The target was a bacterial carboxymuconolactone decarboxylase-like domain-containing protein.

Target sequence: MPANDPYSAIYEELIGFVPPRIQHRIRVGLETDPELLEVVEKVREKAMYPDCFDTKTAQLILFAVLISHISPASEYHARGAVRAGATKEELHAVAGLAFLFRGLPAFNLAAEMINKIFDEGSQRDT

Starting antibody Fv, with VH and VL each numbered sequentially: VH: QVQLVQSGAEVKKPGASVKVSCKAFGYNFTTSNIHWVRQAPGQGLEWVGWIAIYSADTRYAQKFQGRVTMTRDTSISTAYMELSRLRSDDTAVYYCARFPNQRILSGLDYWGQGTMVTVSS VL: DIQMTQSPSSVSASVGDRVTIACQASQSVSDYLNWYQQRPGKAPQLLIYKASRLQSGVPSRFSGSGSGTDFTLTINSLQPEDFATYYCQQSRFLPKTFGGGTKLEIK

Predicted complex (target, then binder):
Amino acid sequence: MPANDPYSAIYEELIGFVPPRIQHRIRVGLETDPELLEVVEKVREKAMYPDCFDTKTAQLILFAVLISHISPASEYHARGAVRAGATKEELHAVAGLAFLFRGLPAFNLAAEMINKIFDEGSQRDT
Amino acid sequence: QVQLVQSGAEVKKPGASVKVSCKAFGYNFTTSNIHWVRQAPGQGLEWVGWIAIYSADTRYAQKFQGRVTMTRDTSISTAYMELSRLRSDDTAVYYCARFPNQRILSGLDYWGQGTMVTVSS
Amino acid sequence: DIQMTQSPSSVSASVGDRVTIACQASQSVSDYLNWYQQRPGKAPQLLIYKASRLQSGVPSRFSGSGSGTDFTLTINSLQPEDFATYYCQQSRFLPKTFGGGTKLEIK
């Protein structure tokens, strides 16, 4: 289990866990160059959580950006959006926007993520 | 309007368990985390832990790990905190408080009225 | 655990006064610092989040400032309802920790 650190709380508040790749980056950073990790995390937080957007809006935008890059990290931002109240319809609409400029690979990735998340939610509510 | 309503006061003996409830009104319960914070008589505030309502994921302060369990029932918009193997120094008011998922690293914006738990022999 | 030190522990003031309450963290908490008001016999209420952001419904006479380790809550032109205990709380580290409180009493 990772030691208490100043970087994990934001992920846990956003998506309920710290993604494994992020855990690795935090751990390596703390062990190797904590000053660099601090700078990286400050820049990331400033850009990813701007005060002018509520969390749902920021996460939906990040979902669109990351599915357009065909990135598996898109899953985390879809989860953050849903936890902040995004609907399946809203995520699907974002997928359609990404489709217009990135094509079916982005739409297919988004659809897979949407189904994964909402299928899990259905099981948890039972 | 957002409201958190907690169960009533409890008197327990050392070694027993207590389960406090916290019912949410006026918002979508699943778009929140619920934190539990306690306050011993005449003392300050102490964070016990939190539960992510959507996923049921939990985090506990180390001093409570192994003795506290946080759960929720989304069908009745209710969160629970159970504390076992009670000691006299667990005597406190226990609050539930909302972290709204719509505002990252927000403060705890709405609090329940508190539940007094008294542990005495 | 991050130690949060508030000063003063108590202060006496009159309606209309300006009051400043300090909070110091044992290590940097960036701007992840919240302020709460607790009236006697009541639950805490959020005043300020992210060091300087005013919670909805909180009067503009309350303001917060600071970053890193040193933070300040300022109350301009005290009102009778402001006599309460004030707590800072850091939310950068787990466990989340509170200051010891500052009791604001009527003079």
């Amino acid at each position: 289990m990772p030691a208490n650190d100043p970087y994990s709380a934001i992920y846990e508040e956003l998506i309920g866990f710290v993604p494994p790749r992020i855990q690795h980056r935090i751990r390596v950073g703390l062990e190797t160059d904590p000053e660099l990790l601090e700078v990286v995390e400050k820049v990331r937080e400033k850009a990813m959580y701007p005060d002018c957007f509520d969390t749902k809006t920021a996460q939906l935008i990040l979902f669109a950006v990351l599915i357009s890059h065909i990135s598996p990290a898109s899953e985390y931002h879809a989860r953050g959006a849903v936890r902040a109240g995004a609907t399946k319809e809203e995520l699907h609409a974002v997928a359609g926007l990404a489709f217009l400029f990135r094509g079916l690979p982005a739409f297919n990735l988004a659809a897979e993520m949407i189904n994964k998340i909402f299928d899990e939610g259905s099981q948890r509510d039972t | 309007q957002v409201q958190l309503v907690q169960s009533g006061a409890e008197v327990k003996k050392p070694g027993a368990s207590v389960k406090v409830s916290c019912k949410a009104f006026g918002y979508n319960f699943t778009t929140s985390n619920i934190h539990w914070v306690r306050q011993a008589p005449g003392q300050g505030l102490e964070w016990v832990g939190w539960i992510a309502i959507y996923s049921a994921d939990t985090r506990y302060a180390q001093k409570f790990q192994g003795r506290v369990t946080m759960t929720r029932d989304t069908s009745i918009s209710t969160a629970y905190m159970e504390l076992s193997r009670l000691r006299s120094d667990d005597t406190a008011v226990y609050y539930c408080a909302r972290f709204p998922n719509q505002r990252i690293l927000s403060g705890l914006d709405y609090w329940g009225q508190g539940t007094m738990v008294t542990v005495s022999s | 655990d991050i130690q949060m030190t508030q000063s003063p522990s108590s202060v006496s003031a009159s309606v209309g006064d300006r009051v400043t309450i300090a909070c110091q963290a044992s290590q940097s908490v960036s701007d992840y610092l919240n302020w709460y008001q607790q009236r006697p016999g009541k639950a805490p209420q959020l005043l300020i989040y992210k060091a300087s952001r005013l919670q909805s419904g909180v009067p503009s006479r309350f303001s917060g400032s600071g970053s890193g380790t040193d933070f300040t809550l300022t109350i301009n032109s005290l009102q009778p309802e402001d006599f309460a205990t004030y707590y800072c709380q850091q939310s950068r580290f787990l466990p989340k920790t509170f200051g010891g409180g500052t009791k604001l009493e009527i003079k």

All structures and outcomes below came from computed predictions, and none was measured.

The first candidate carried VH R103->S/I104->W. In the starting design, which served as the baseline, VH R103 only grazed target T55, while VH I104 lay against target I10, L14 and Y49 and hydrogen-bonded to T55 through its backbone. The pair was expected to weaken binding. No reliable pose emerged. Tryptophan may have been too bulky for the isoleucine's hydrophobic site, but neither change was tested alone.

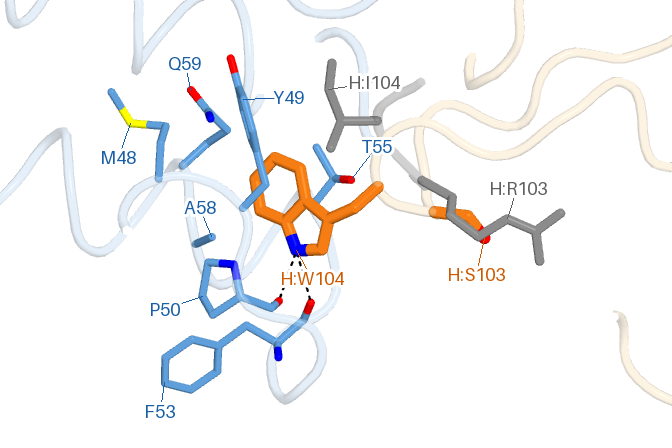
VH R103->S/I104->W near target Y49, F53 and T55, with old side chains gray, new ones orange and target residues blue. Here and below, any dashes link polar atoms that lie close in one sampled model; some don't hold up in repeat predictions, and the text doesn't count them.

VH L105->Y/S106->A replaced a leucine that touched target I10 and a serine with no consistent contact. The resulting Fv was predicted to be a looser binder than the baseline. It could not be placed with confidence, so crowding by the larger, more polar tyrosine was only one possible cause.

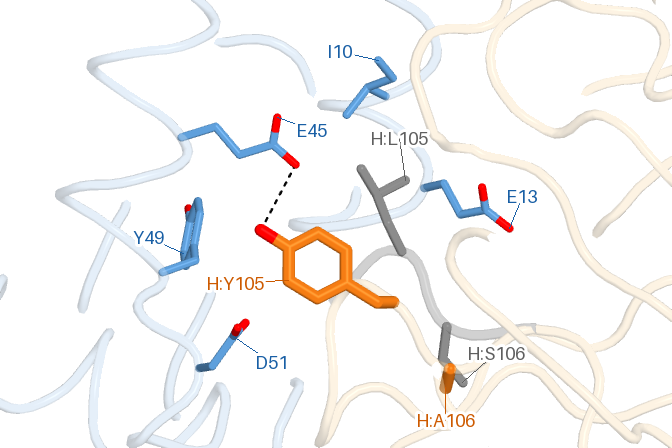
VH L105->Y/S106->A with target I10, E45 and Y49.

VL R92->Q changed an arginine that rested on target P6 and formed a salt bridge with E38. Predicted affinity went down. The new contacts were uncertain, but neutral glutamine cannot form a salt bridge, which suggested that the charge pair mattered.

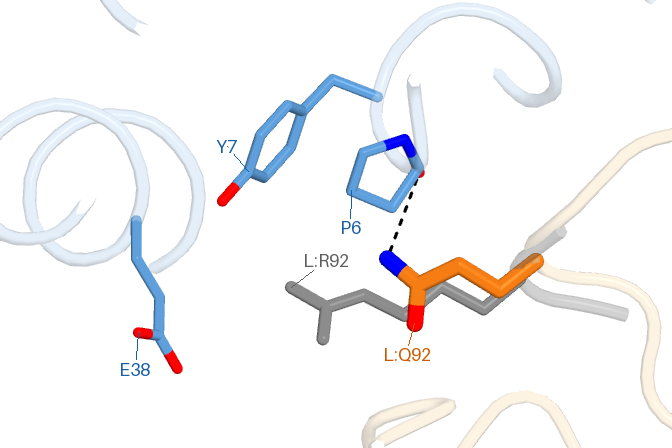
VL R92->Q beside target P6, Y7 and E38.

In VH T31->W/N33->Y, the old threonine had touched target A84 and the asparagine had hydrogen-bonded to target R83. Introducing the pair gave looser modelled binding, and the starting design remained the baseline. There was no dependable pose to inspect. Two aromatic rings may have needed more room than these small residues had occupied.

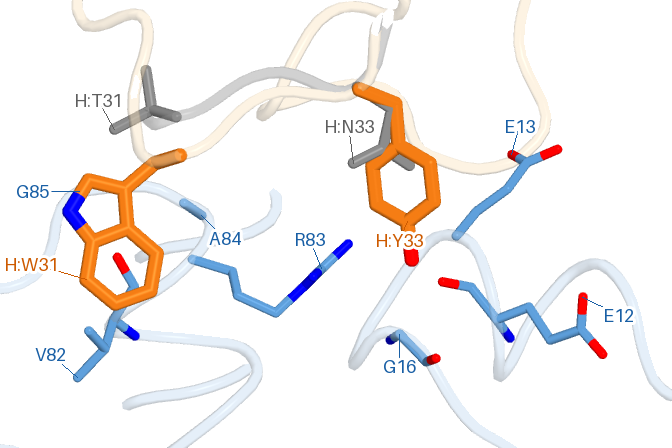
VH T31->W/N33->Y laid onto the earlier design's pose, near target E13, R83 and A84.

VL Y32->K replaced a tyrosine that leaned on target E45 and hydrogen-bonded to it. The computed call was improved binding, and this candidate became the baseline. The lysine formed a salt bridge with E45, and another appeared between VH D57 and target R83. A full positive charge probably suited the glutamate better than a neutral hydroxyl had.

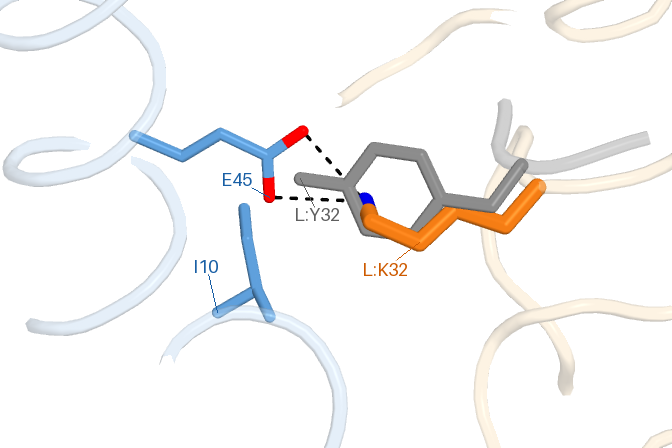
VL Y32->K with target I10 and E45.

VL F93->Y added a hydroxyl to a ring lying against target N4, D5 and P6. Swapping it in left a binder predicted to be about equally good, and the change was not kept. Tyrosine covered the same loop residues, so the ring apparently did the work and the hydroxyl added little.

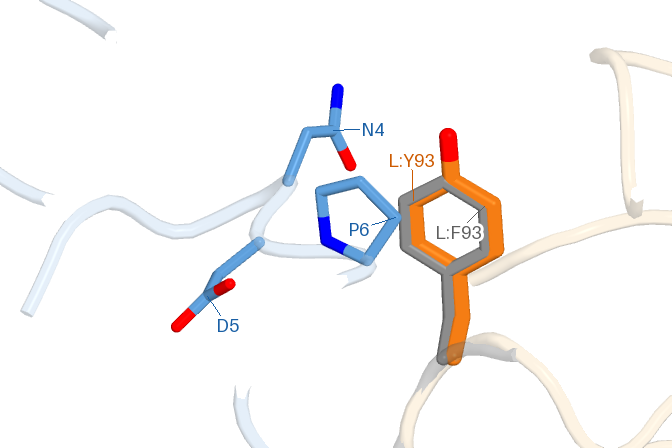
VL F93->Y beside target N4, D5 and P6.

VH I104->P changed an isoleucine that, in this baseline, touched target L14 and Y49. It was expected to weaken binding and was set aside. Proline met target Y49 and T55 but no longer reached L14. Elsewhere, VH T74 gained a hydrogen bond to target D125, while VH D57 lost its salt bridge to target R83 and VH N101 lost contact with target A84. The short, rigid ring likely filled the site less well and shifted the fit around it.

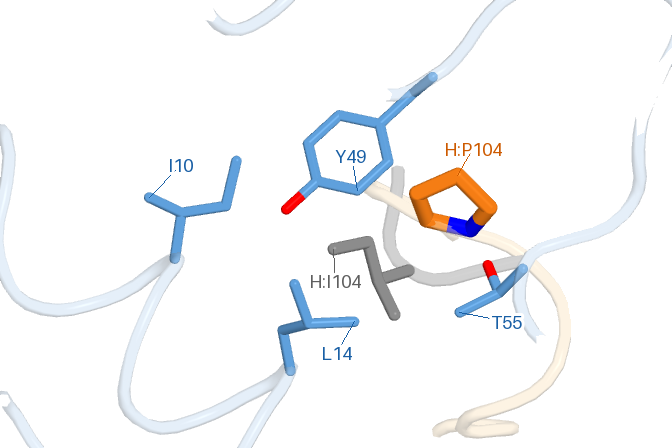
VH I104->P among target I10, L14, Y49 and T55.

Next to be evaluated was VH N33->H, at an asparagine that now hydrogen-bonded to the backbone of target E13. The result was modelled as about as tight a binder as the baseline, which stayed in place. Histidine kept that bond and also pressed against E13. VH R59 gained contact with target E12, and VH Q102 bonded to the backbone of target A84. Histidine seemed an adequate substitute donor, though the contacts did not explain why these additions brought no gain.

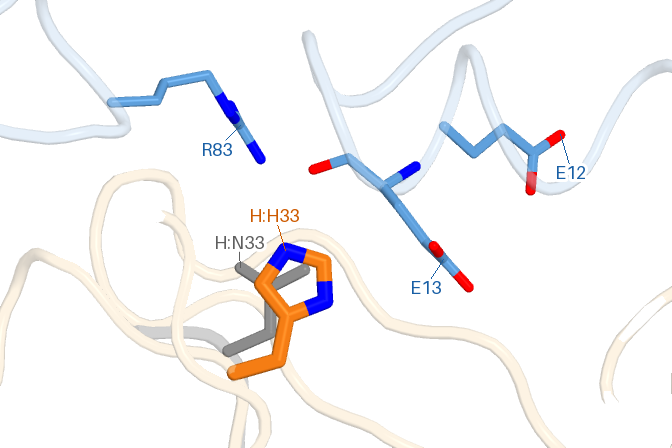
VH N33->H with target E12, E13 and R83.

VH N101->D/VL R92->L altered both chains. The asparagine had touched target R83 and A84 and hydrogen-bonded to the R83 backbone, and the arginine had held target P6 and E38. Predicted affinity fell steeply, and the pair was dropped. No trustworthy pose was obtained. Leucine, like glutamine earlier, could not pair with the charge of E38, and aspartate may have been costly to bury, but their shares of the loss could not be separated.

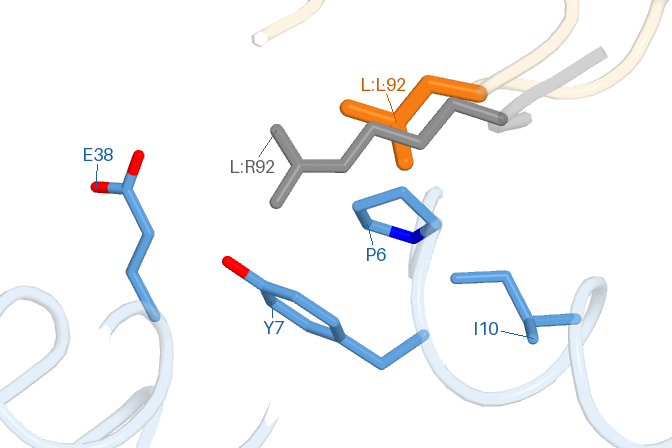
VL R92->L near target P6, Y7, I10 and E38.

VH N101->L changed the same asparagine on its own, where it met target R83 and A84. With leucine introduced, the prediction showed tighter binding, and the change joined VL Y32->K in the baseline. Leucine stayed against target R83, and its backbone hydrogen-bonded to target T55. The old bond to the R83 backbone was evidently dispensable, and a nonpolar side chain may have seated the loop better.

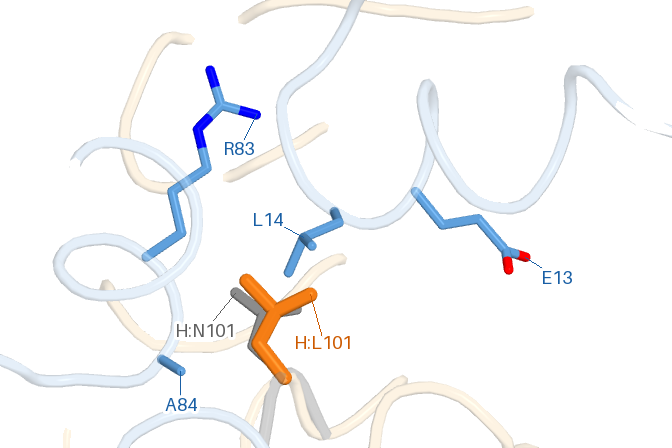
VH N101->L among target E13, L14, R83 and A84.

VL F93->Y/K96->Y replaced the phenylalanine on target N4, D5 and P6 together with a lysine salt-bridged to target E13. Computed binding improved on the baseline, and both changes were carried forward. VL Y93 touched target D5 and P6, while VL Y96 and, newly, VH H35 hydrogen-bonded to target E13. Because VL F93->Y alone had made little difference on an earlier baseline, VL K96->Y was the likelier cause. Hydrogen bonds from these rings may have fitted this glutamate better than a flexible lysine did.

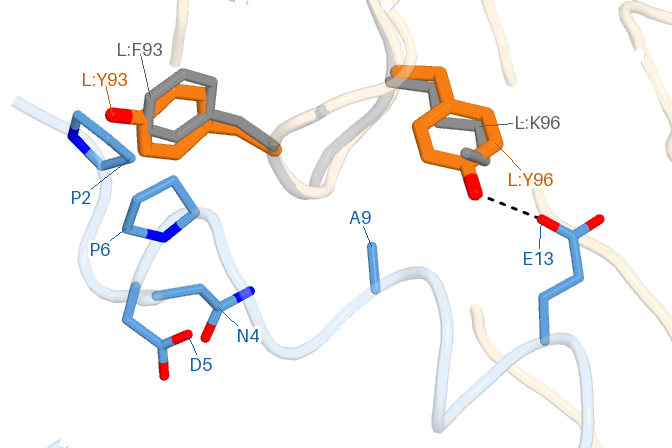
VL F93->Y/K96->Y with target D5, P6, A9 and E13.

VH D57->E lengthened an acidic side chain that formed a salt bridge with target R83. The swap left an Fv expected to bind about as well as the baseline, so aspartate was retained. Glutamate preserved the bridge and also reached target G16. The charge appeared to matter more than the length.

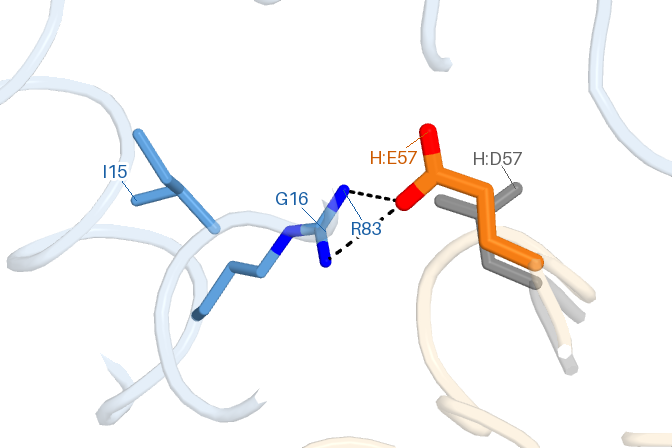
VH D57->E near target I15, G16 and R83.

In VH Y54->M/I104->L, the tyrosine had rested on target V82 and R83. The isoleucine had touched target I10, L14 and Y49, with a backbone hydrogen bond to T55. The pair was expected to weaken binding greatly and was not kept. Methionine retained the tyrosine's partners, and leucine retained the isoleucine's but met T55 without the hydrogen bond. VH L105 lost target Y49, and VH D57 gained target G16. These modest shifts did not account for so large a loss. Side-chain shape may have mattered at either position.

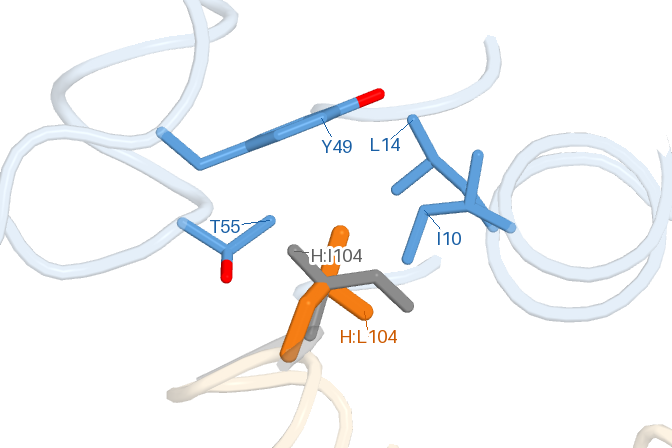
VH I104->L among target I10, L14, Y49 and T55.

VH S55->L/R103->N was evaluated next. The serine had hydrogen-bonded to target R83, and the arginine had only brushed target T55. The resulting Fv was predicted to be a tighter binder and became the baseline. VH L55 lay against target E120 and R124, while VH N103 remained at the fringe of target T55. VH Y54 gained contact with target G121 and VH T74 a hydrogen bond to target D125, although VH L105 lost target I10. Leucine plausibly extended the interface along that helix by covering the nonpolar stems of its charged residues, but neither change was isolated.

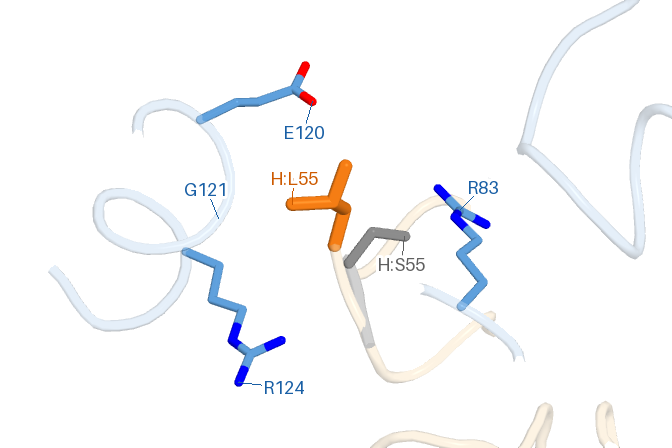
VH S55->L with target R83, E120, G121 and R124.

The best design overall carried VH S55->L/N101->L/R103->N and VL Y32->K/F93->Y/K96->Y, and it was predicted to bind far better than the start.

Final sequence: VH: QVQLVQSGAEVKKPGASVKVSCKAFGYNFTTSNIHWVRQAPGQGLEWVGWIAIYLADTRYAQKFQGRVTMTRDTSISTAYMELSRLRSDDTAVYYCARFPLQNILSGLDYWGQGTMVTVSS VL: DIQMTQSPSSVSASVGDRVTIACQASQSVSDKLNWYQQRPGKAPQLLIYKASRLQSGVPSRFSGSGSGTDFTLTINSLQPEDFATYYCQQSRYLPYTFGGGTKLEIK

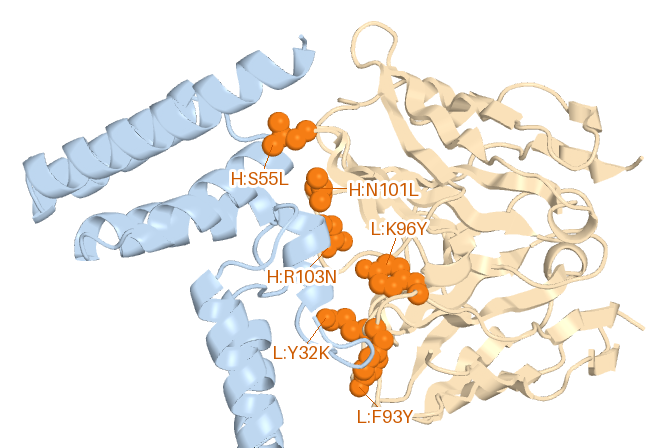
The whole final complex, with the target pale blue, the binder pale orange and side chains that differ from the start as orange spheres.

Taken together, the predictions favored nonpolar side chains in the third VH loop, with VH I104 on target I10, L14 and Y49, flanked by VH L101 and L105 and supported by backbone hydrogen bonds to target T55. Around this patch they favored complementary charges: VL K32 for target E45, VL R92 for target E38, and either acidic residue at VH 57 for target R83. Target E13 appeared better served by hydrogen bonds from VL Y96 and VH H35 than by lysine. The best design also laid VH Y54 and L55 against the target helix spanning E120 to R124. Phenylalanine or tyrosine served at VL 93, and asparagine or histidine at VH 33.

The predictions argued against removing the charge at VL 92 or placing proline at VH 104, and every candidate that replaced that isoleucine fared worse. Large aromatics at VH 31, 33 and 105, aspartate at VH 101 and methionine at VH 54 also looked best avoided, though each was seen only alongside another change.